# A helical minibinder against a putative pre-16S rRNA nuclease

The starting design was a 63-residue minibinder that laid two helices against a putative pre-16S rRNA nuclease from an unclassified Candidatus Omnitrophota. All structures and binding outcomes here were computed, and none was checked by experiment.

Target: MTYLGLDFGEKRIGVANSDELALMAHPLPFLEHRSDDQVMGAICRLVEEHGAEKIVVGLPRTMRGEIGLQAKVVLAFVDRLKEKTRCEVVTWDERLTSAEAEKTLLAQDVSRAKRKVRRDALAAQITLQSYLDFMSREKDVKDA

Starting binder: SKIYDIFAFIKFLYKYEEALQQVLYQEMKENGETEEEYKYKYSYYMAEYLKEFKEKLKMILRR

Modelled complex:
């Protein structure tokens, strides 16, 4: 019912949480990524606190959809996370997450400096929301 | 129940507002952003979220 979203980073892990109907995501404060053991423990605590049944991890791919070096690092992290939790862990494509946010900022009539200031604080939320929307469309097709 | 689900969903909107404030404030402090940049981002993301929230609420009401 409840999902967590993760945005892997070497210094920080972005975090998001879903509602109980799995319709909307919201961001949570990032986790410090000091070591694998420390951050895995923190993630497991979030799973318990939110009653999460699934963890969705953003997977960076090249613009051609290929698995690059960064994606291999994320997949190794996912493999270790699967060993630490009973929660289902899946990956989700990040190719348009930051670009889509930036497109929307550019649609506003804002100074060039402000348009160039961007932050990936909401990347986990955006990834999780994309996954939830995909799952909702698949359910609607099946029920139609 | 459907009415309980609707109330729980509406409560989630308020949780989003609080969470967004915390996350963007944390980002502002770490990146040295101005209060004006923070307020712009908050207004933008809140407006986009409300659009999606309304669409999802319609889906719940039609079930």
């Amino acid at each position: 019912m409840t999902y967590l979203g993760l945005d892997f980073g070497e210094k920080r892990i972005g975090v998001a949480n879903s509602d109980e109907l799995a319709l909307m995501a919201h961001p949570l404060p990032f986790l410090e990524h000091r070591s694998d053991d420390q951050v895995m423990g923190a993630i497991c605590r979030l799973v318990e606190e939110h009653g999460a049944e699934k963890i969705v991890v953003g997977l960076p791919r090249t613009m051609r959809g290929e698995i690059g070096l960064q994606a291999k690092v994320v997949l190794a992290f996912v493999d270790r996370l699967k060993e630490k939790t009973r929660c289902e862990v899946v990956t989700w494509d990040e190719r348009l997450t930051s670009a889509e946010a930036e497109k929307t900022l550019l649609a506003q009539d804002v100074s060039r400096a402000k348009r160039k200031v961007r932050r990936d604080a909401l990347a986990a939320q955006i990834t999780l929301q994309s996954y939830l929307d995909f799952m909702s469309r698949e359910k609607d097709v099946k029920d139609a | 129940s459907k009415i309980y689900d609707i109330f729980a969903f509406i409560k989630f909107l308020y949780k989003y507002e609080e969470a967004l404030q915390q996350v963007l404030y944390q980002e502002m402090k770490e990146n040295g952003e101005t209060e004006e940049e923070y307020k712009y981002k908050y207004s933008y993301y809140m407006a986009e979220y409300l659009k999606e929230f309304k669409e999802k609420l319609k889906m719940i009401l039609r079930r």

The binder's first helix followed the target from S18 to F30, with F9, F12, Y16 and V23 resting on its loops and strand. Farther along, binder E30 formed a salt bridge with target R12. The second helix touched the target's T104–K114 region and L122, then came back to target L23 and M24, where binder K56 also paired with target D133.

Each trial mutated the reference, meaning the best design up to that point, and was compared with it. A variant became the reference only if it came out ahead.

## Contacts along both helices

Trial 1, V23Y+K41D, weakened predicted binding. Binder V23 had fitted against the target's P27, L28 and A121, while binder K41 only grazed target V117 and R118. The model could not place the variant reliably, so there were no new contacts to read. A tyrosine may have been too bulky for the valine's site, but the charge reversal could also have contributed.

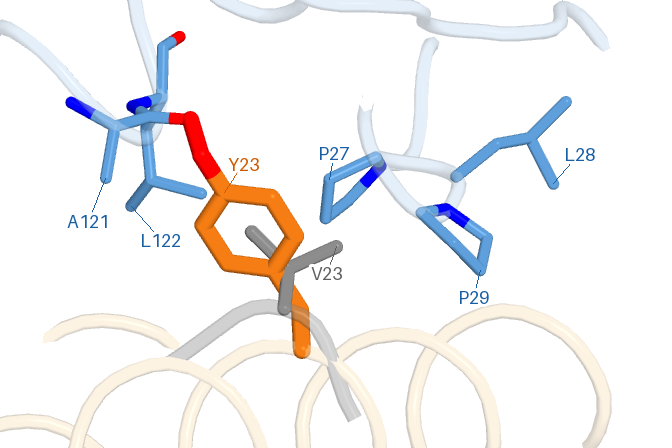
V23Y near target P27, L28, P29, A121 and L122, with the old side chain in gray, the new one in orange and target residues in blue. Throughout, dashed lines are the polar contacts of just the one model drawn; the text goes by what most predictions agree on, which may be fewer bonds.

In trial 2, Y44N+I60M left predicted affinity about where it was. The shorter asparagine gave up the tyrosine's packing on target T104, L105 and Q108, whereas methionine kept the isoleucine's contacts with target L21 and L23. That suggested the binder depended little on the patch under Y44.

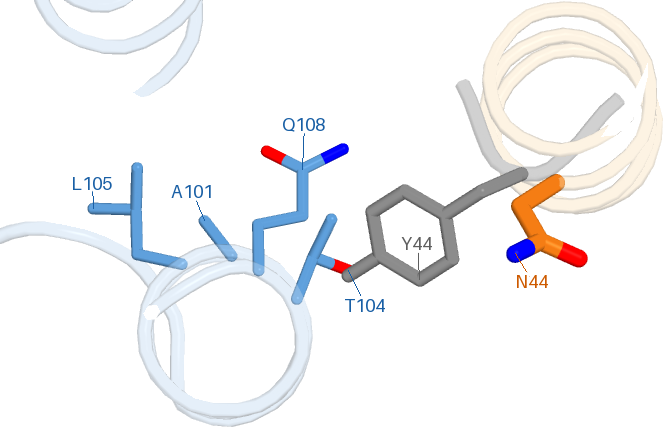
Y44N beside target A101, T104, L105 and Q108.

F9L, in trial 3, made no appreciable difference to predicted binding. The phenylalanine had covered target D19, L23 and M24, and leucine reached only M24. A smaller hydrophobic group apparently sufficed there.

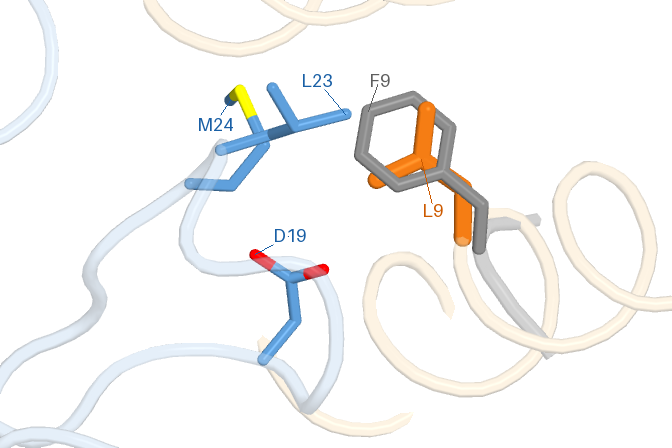
F9L with target D19, L23 and M24.

With Y16F+L20M in trial 4, the design was about as likely to bind, by the model. Binder F16 stayed on target H26 and P27 without the hydroxyl, and binder M20 packed on target P27 and L122, which the leucine had only brushed. Small losses along the second helix may have offset the closer fit.

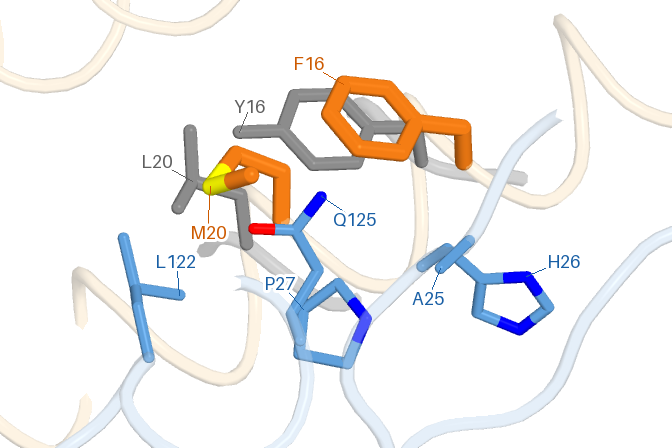
Y16F+L20M among target A25, H26, P27, L122 and Q125.

Trial 5 introduced E30P, and predicted affinity held level. Proline lost both the salt bridge to target R12 and the packing on target F30. Binder E27 took over the pairing with the arginine, which may have compensated.

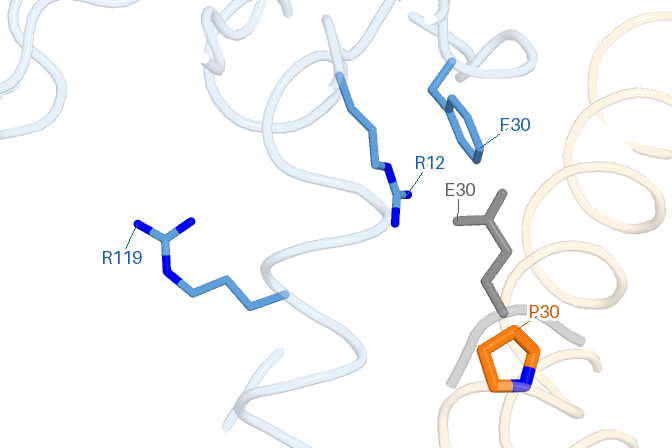
E30P near target R12, F30 and R119.

E37Q was likewise neutral in the prediction for trial 6. The binder's glutamate had lain against target K114, and the glutamine found no lasting partner, so this contact seemed to matter little. The starting design was still the reference.

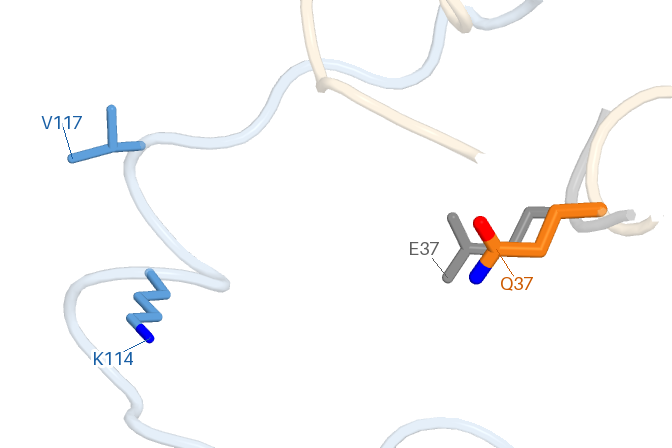
E37Q beside target K114 and V117.

## The first helix, from the target's D19 loop to F30

Trial 7, A8L+F12S, brought a predicted gain and became the reference. Leucine reached target E20, where alanine had made no stable contact. Binder F12 had spread across target S18, D19, M24, A25 and H26, yet the serine merely skimmed D19 and H26. Elsewhere, binder F9 reached target L21, binder V23 reached target P29, and binder Y49 formed a hydrogen bond with target H26. Removing the ring may have let the helix settle better, though the two mutations were not tested separately.

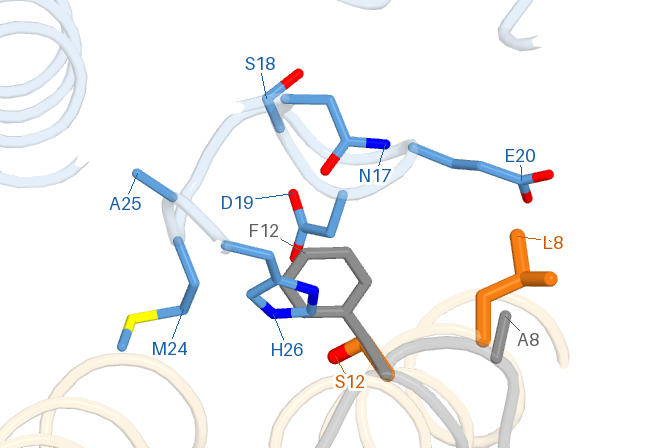
A8L+F12S against target N17, S18, D19, E20, M24, A25 and H26.

Predicted affinity fell with S12A+Q26Y in trial 8. Alanine lacked the serine's hydroxyl and lost its light touch on target H26. The tyrosine made a hydrogen bond to target R12 but abandoned the glutamine's packing on target P29 and F30, and binder V23 slipped off target L28 and P29. The new bond apparently did not make up for what was lost.

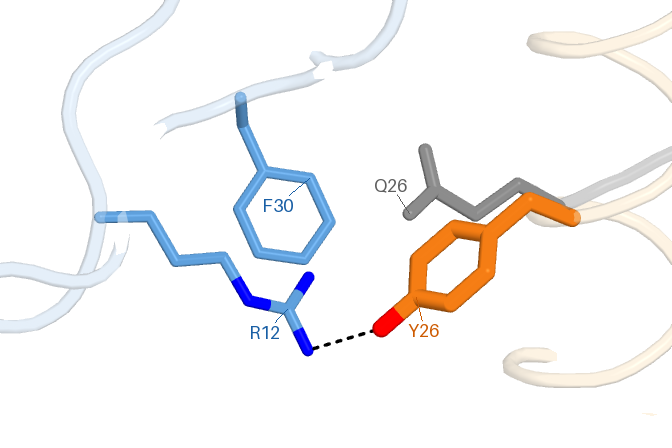
Q26Y near target R12 and F30, with the old binder superimposed on the new pose.

D5G+Q26P+I60F gave a predicted loss in trial 9. Glycine kept only a trace of the aspartate's contact with target L21, proline left target P29 and F30, and phenylalanine sat on target L23 as the isoleucine had. Glycine and proline both tend to destabilize helices, a plausible cause, though no single mutation could be blamed.

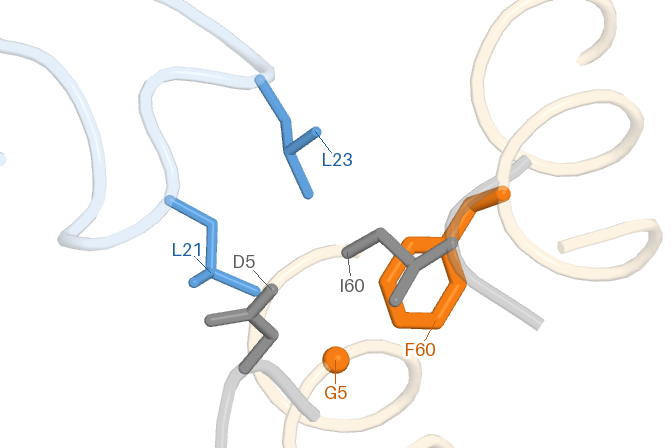
D5G and I60F around target L21 and L23.

Trial 10 put F9L into the new reference, with no real change in predicted binding. Of the ring's contacts with target D19, L21, L23 and M24, leucine again kept only M24. The binder shifted, so that its S12 hydrogen-bonded to target D19 while its V23 and Q26 came off target P29. Gains at one end of the helix seemed to balance losses at the other.

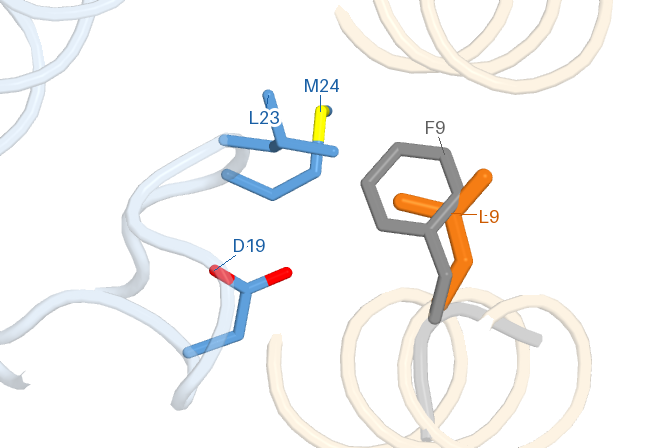
F9L with target D19, L23 and M24, the old binder overlaid on the new pose.

In trial 11, E30A made the design more likely to bind, by the model, and was carried forward. Alanine gave up the salt bridge to target R12 but still packed on target F30, and binder Y40 regained target V110. Proline had already suggested that this bridge was dispensable. Alanine may have done better because it kept the packing and suits a helix, although the two were tried on different references.

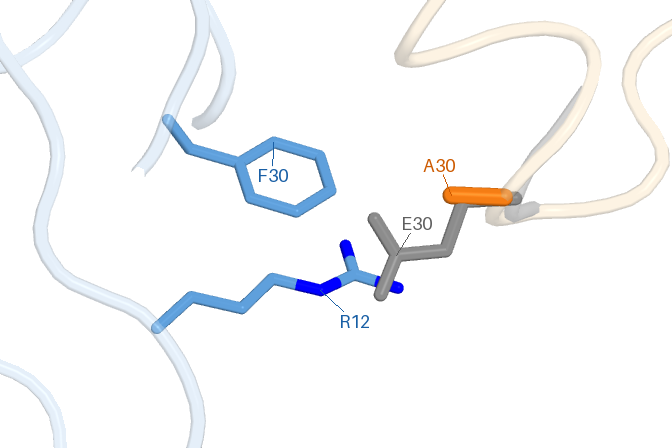
E30A beside target R12 and F30, with the old binder laid over the new pose.

## The target's P27, L23 and M24 and their surroundings

Trial 12, A19V+E27M+K56W, caused a large predicted loss. In the reference, binder A19 sat on target P27, binder E27 lay on target A121, and binder K56 packed on target L23 and M24 while pairing with D133. No dependable pose emerged for the variant. Tryptophan could not have kept that salt bridge and valine may have crowded the proline, but the damage could not be apportioned.

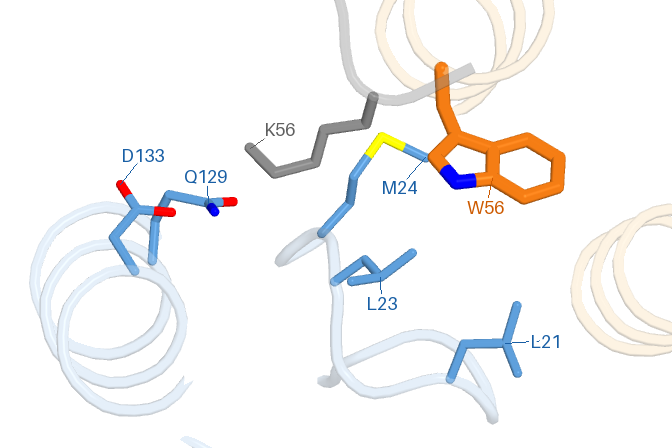
K56W among target L21, L23, M24, Q129 and D133.

Predicted binding was essentially unchanged by A19S in trial 13. Serine exchanged the alanine's packing on target P27 for a hydrogen bond to that residue's backbone. Either small side chain appeared to fit, and alanine stayed.

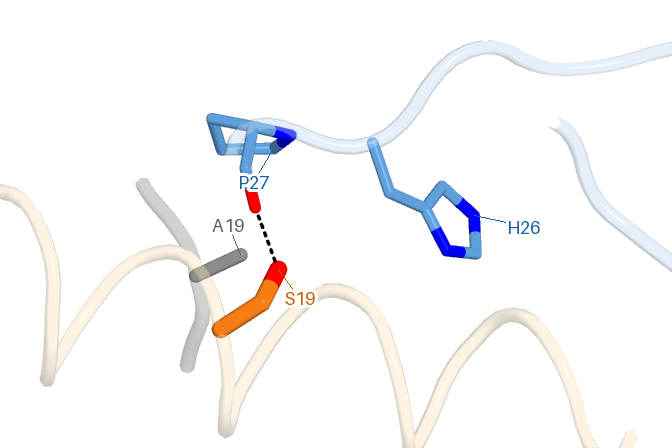
A19S next to target H26 and P27.

F9L+Y40F strengthened predicted binding in trial 14, giving a new reference. Binder L9 held target M24 but let go of L21 and L23, while binder F40 kept target V110 and traded Q108 for R118. Around the target's loop, binder L8 gained L21, binder K11 formed a salt bridge with E20, and binder S12 hydrogen-bonded to D19. F9L alone had been neutral on earlier references, so the benefit could have come from Y40F, the combination or the changed background.

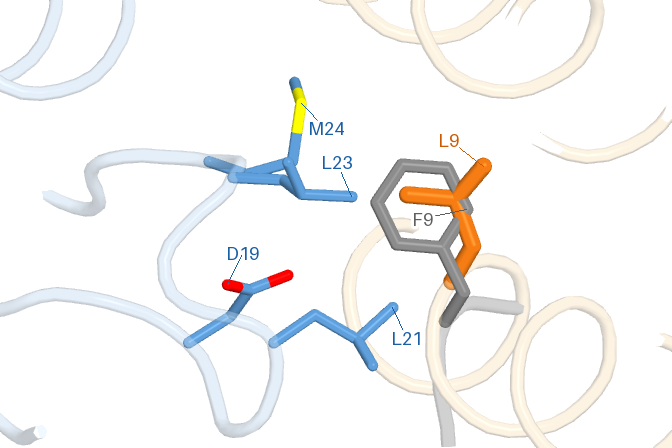
F9L against target D19, L21, L23 and M24.

## The polar rim and the face over the target's strand

Predicted affinity rose with N31D in trial 15, and the mutation was kept. The asparagine's hydrogen bond to target R12 became a salt bridge, a natural match for an arginine. Binder E27 also gained a hydrogen bond to the backbone of target A121, and binder L9 and Y16 reached target L21 and Q125, respectively. Position 31 seemed a better place than 30 for the binder's acid.

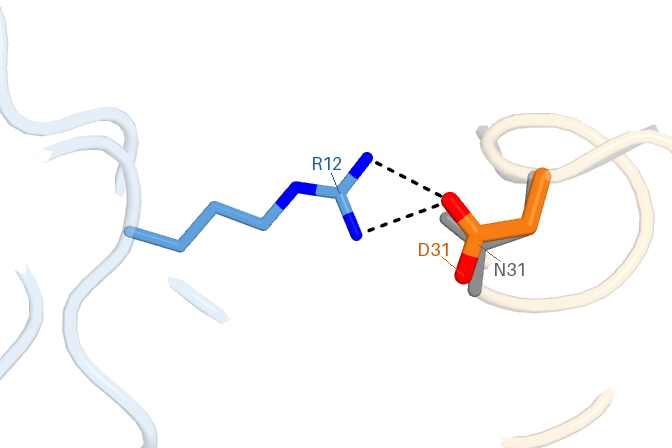
N31D facing target R12.

In trial 16, L8M+E27M made predicted binding far weaker. Binder M8 kept the leucine's contacts with target E20 and L21, although binder K11 lost its bridge to E20. Binder M27 moved to target F30, giving up the glutamate's packing and backbone hydrogen bond at target A121. E27M had now appeared in both large losses, which made it the likelier cause, but it was never tried alone.

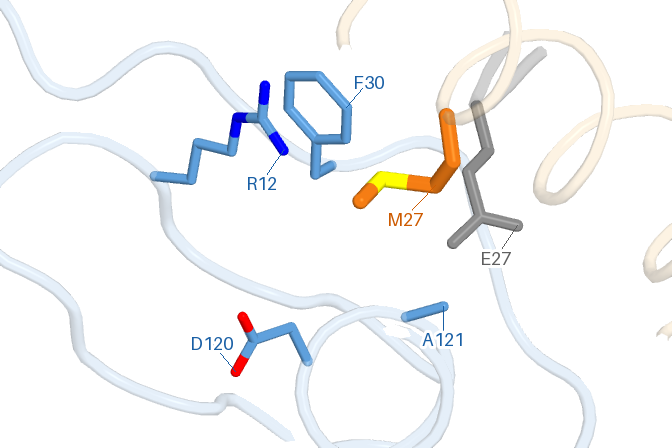
E27M among target R12, F30, D120 and A121.

Trial 17, K11V, had little effect on predicted affinity and was not retained. Valine lost the lysine's salt bridge to target E20 and made no regular contact of its own, while binder I60 picked up target L23. The ion pair was probably worth little, as is common at an interface's edge.

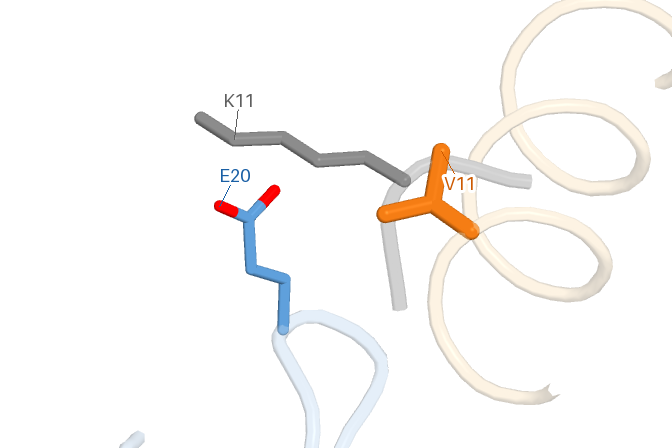
K11V near target E20.

Y16F+Y49Q+E52L produced a predicted gain in trial 18 and replaced the reference. Binder F16 retained target H26, P27 and Q125. Binder Q49 gave up the tyrosine's packing and hydrogen bond at target H26, and binder S12 now bonded to that histidine. Binder L52 packed on target M24 and Q129 as the glutamate had, but without placing a negative charge near target D133, and binder F53 joined it on M24. Relief of that repulsion was a plausible explanation, though none of these mutations was isolated.

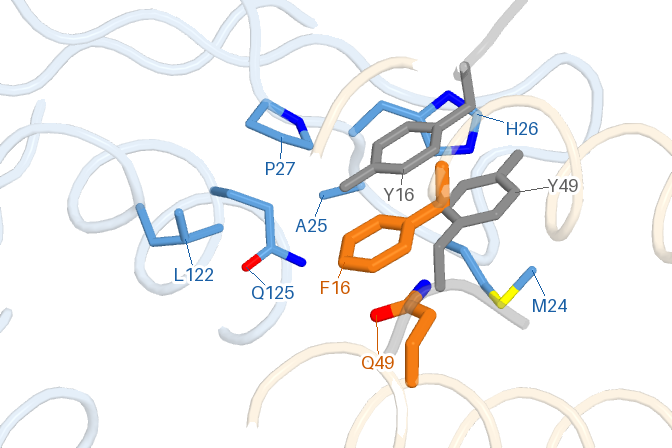
Y16F and Y49Q around target M24, A25, H26, P27, L122 and Q125.

## The interface as a whole

That variant was the best overall, carrying A8L+F9L+F12S+Y16F+E30A+N31D+Y40F+Y49Q+E52L. Its predicted binding was far stronger than the starting design's, and its interface was modelled with confidence.

Final binder: SKIYDIFLLIKSLYKFEEALQQVLYQEMKADGETEEEYKFKYSYYMAEQLKLFKEKLKMILRR

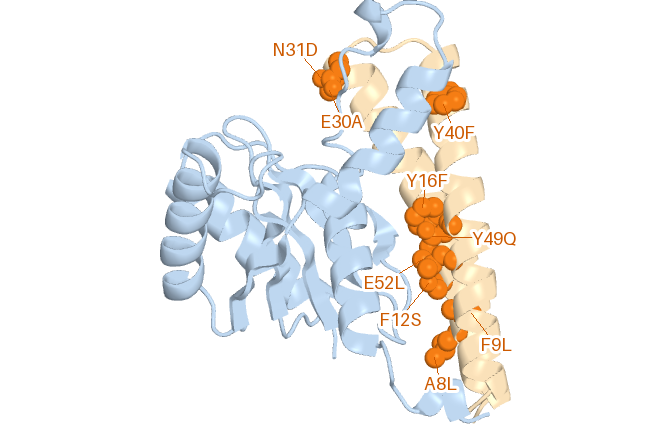
The final complex, with the target in pale blue, the binder in pale orange and side chains that differ from the start as orange spheres.

The predictions favored hydrophobic cover for the target's L21, L23 and M24, supplied by binder L8, L9, L52, F53, M59 and I60. Beside that patch, they favored a small polar residue at binder position 12, where serine bonded to target D19 and H26. Over the target's H26–F30 stretch, the preferred binder had an aromatic ring at 16, a small residue at 19, valine at 23, glutamine at 26 and alanine at 30, with L20 and Y45 on nearby target L122.

Among the charged residues, the predictions favored an aspartate at binder position 31 for target R12, with binder E27 kept against target A121 and binder K56 paired with target D133. The contacts of binder K11, E37 and Y44 appeared optional.

The changes to avoid were less certain, since each came with other mutations. The predictions leaned against methionine at binder position 27, bulkier residues at 19, 23 or 56, tyrosine or proline at 26, glycine at 5, and an acid at 52 beside the target's D133.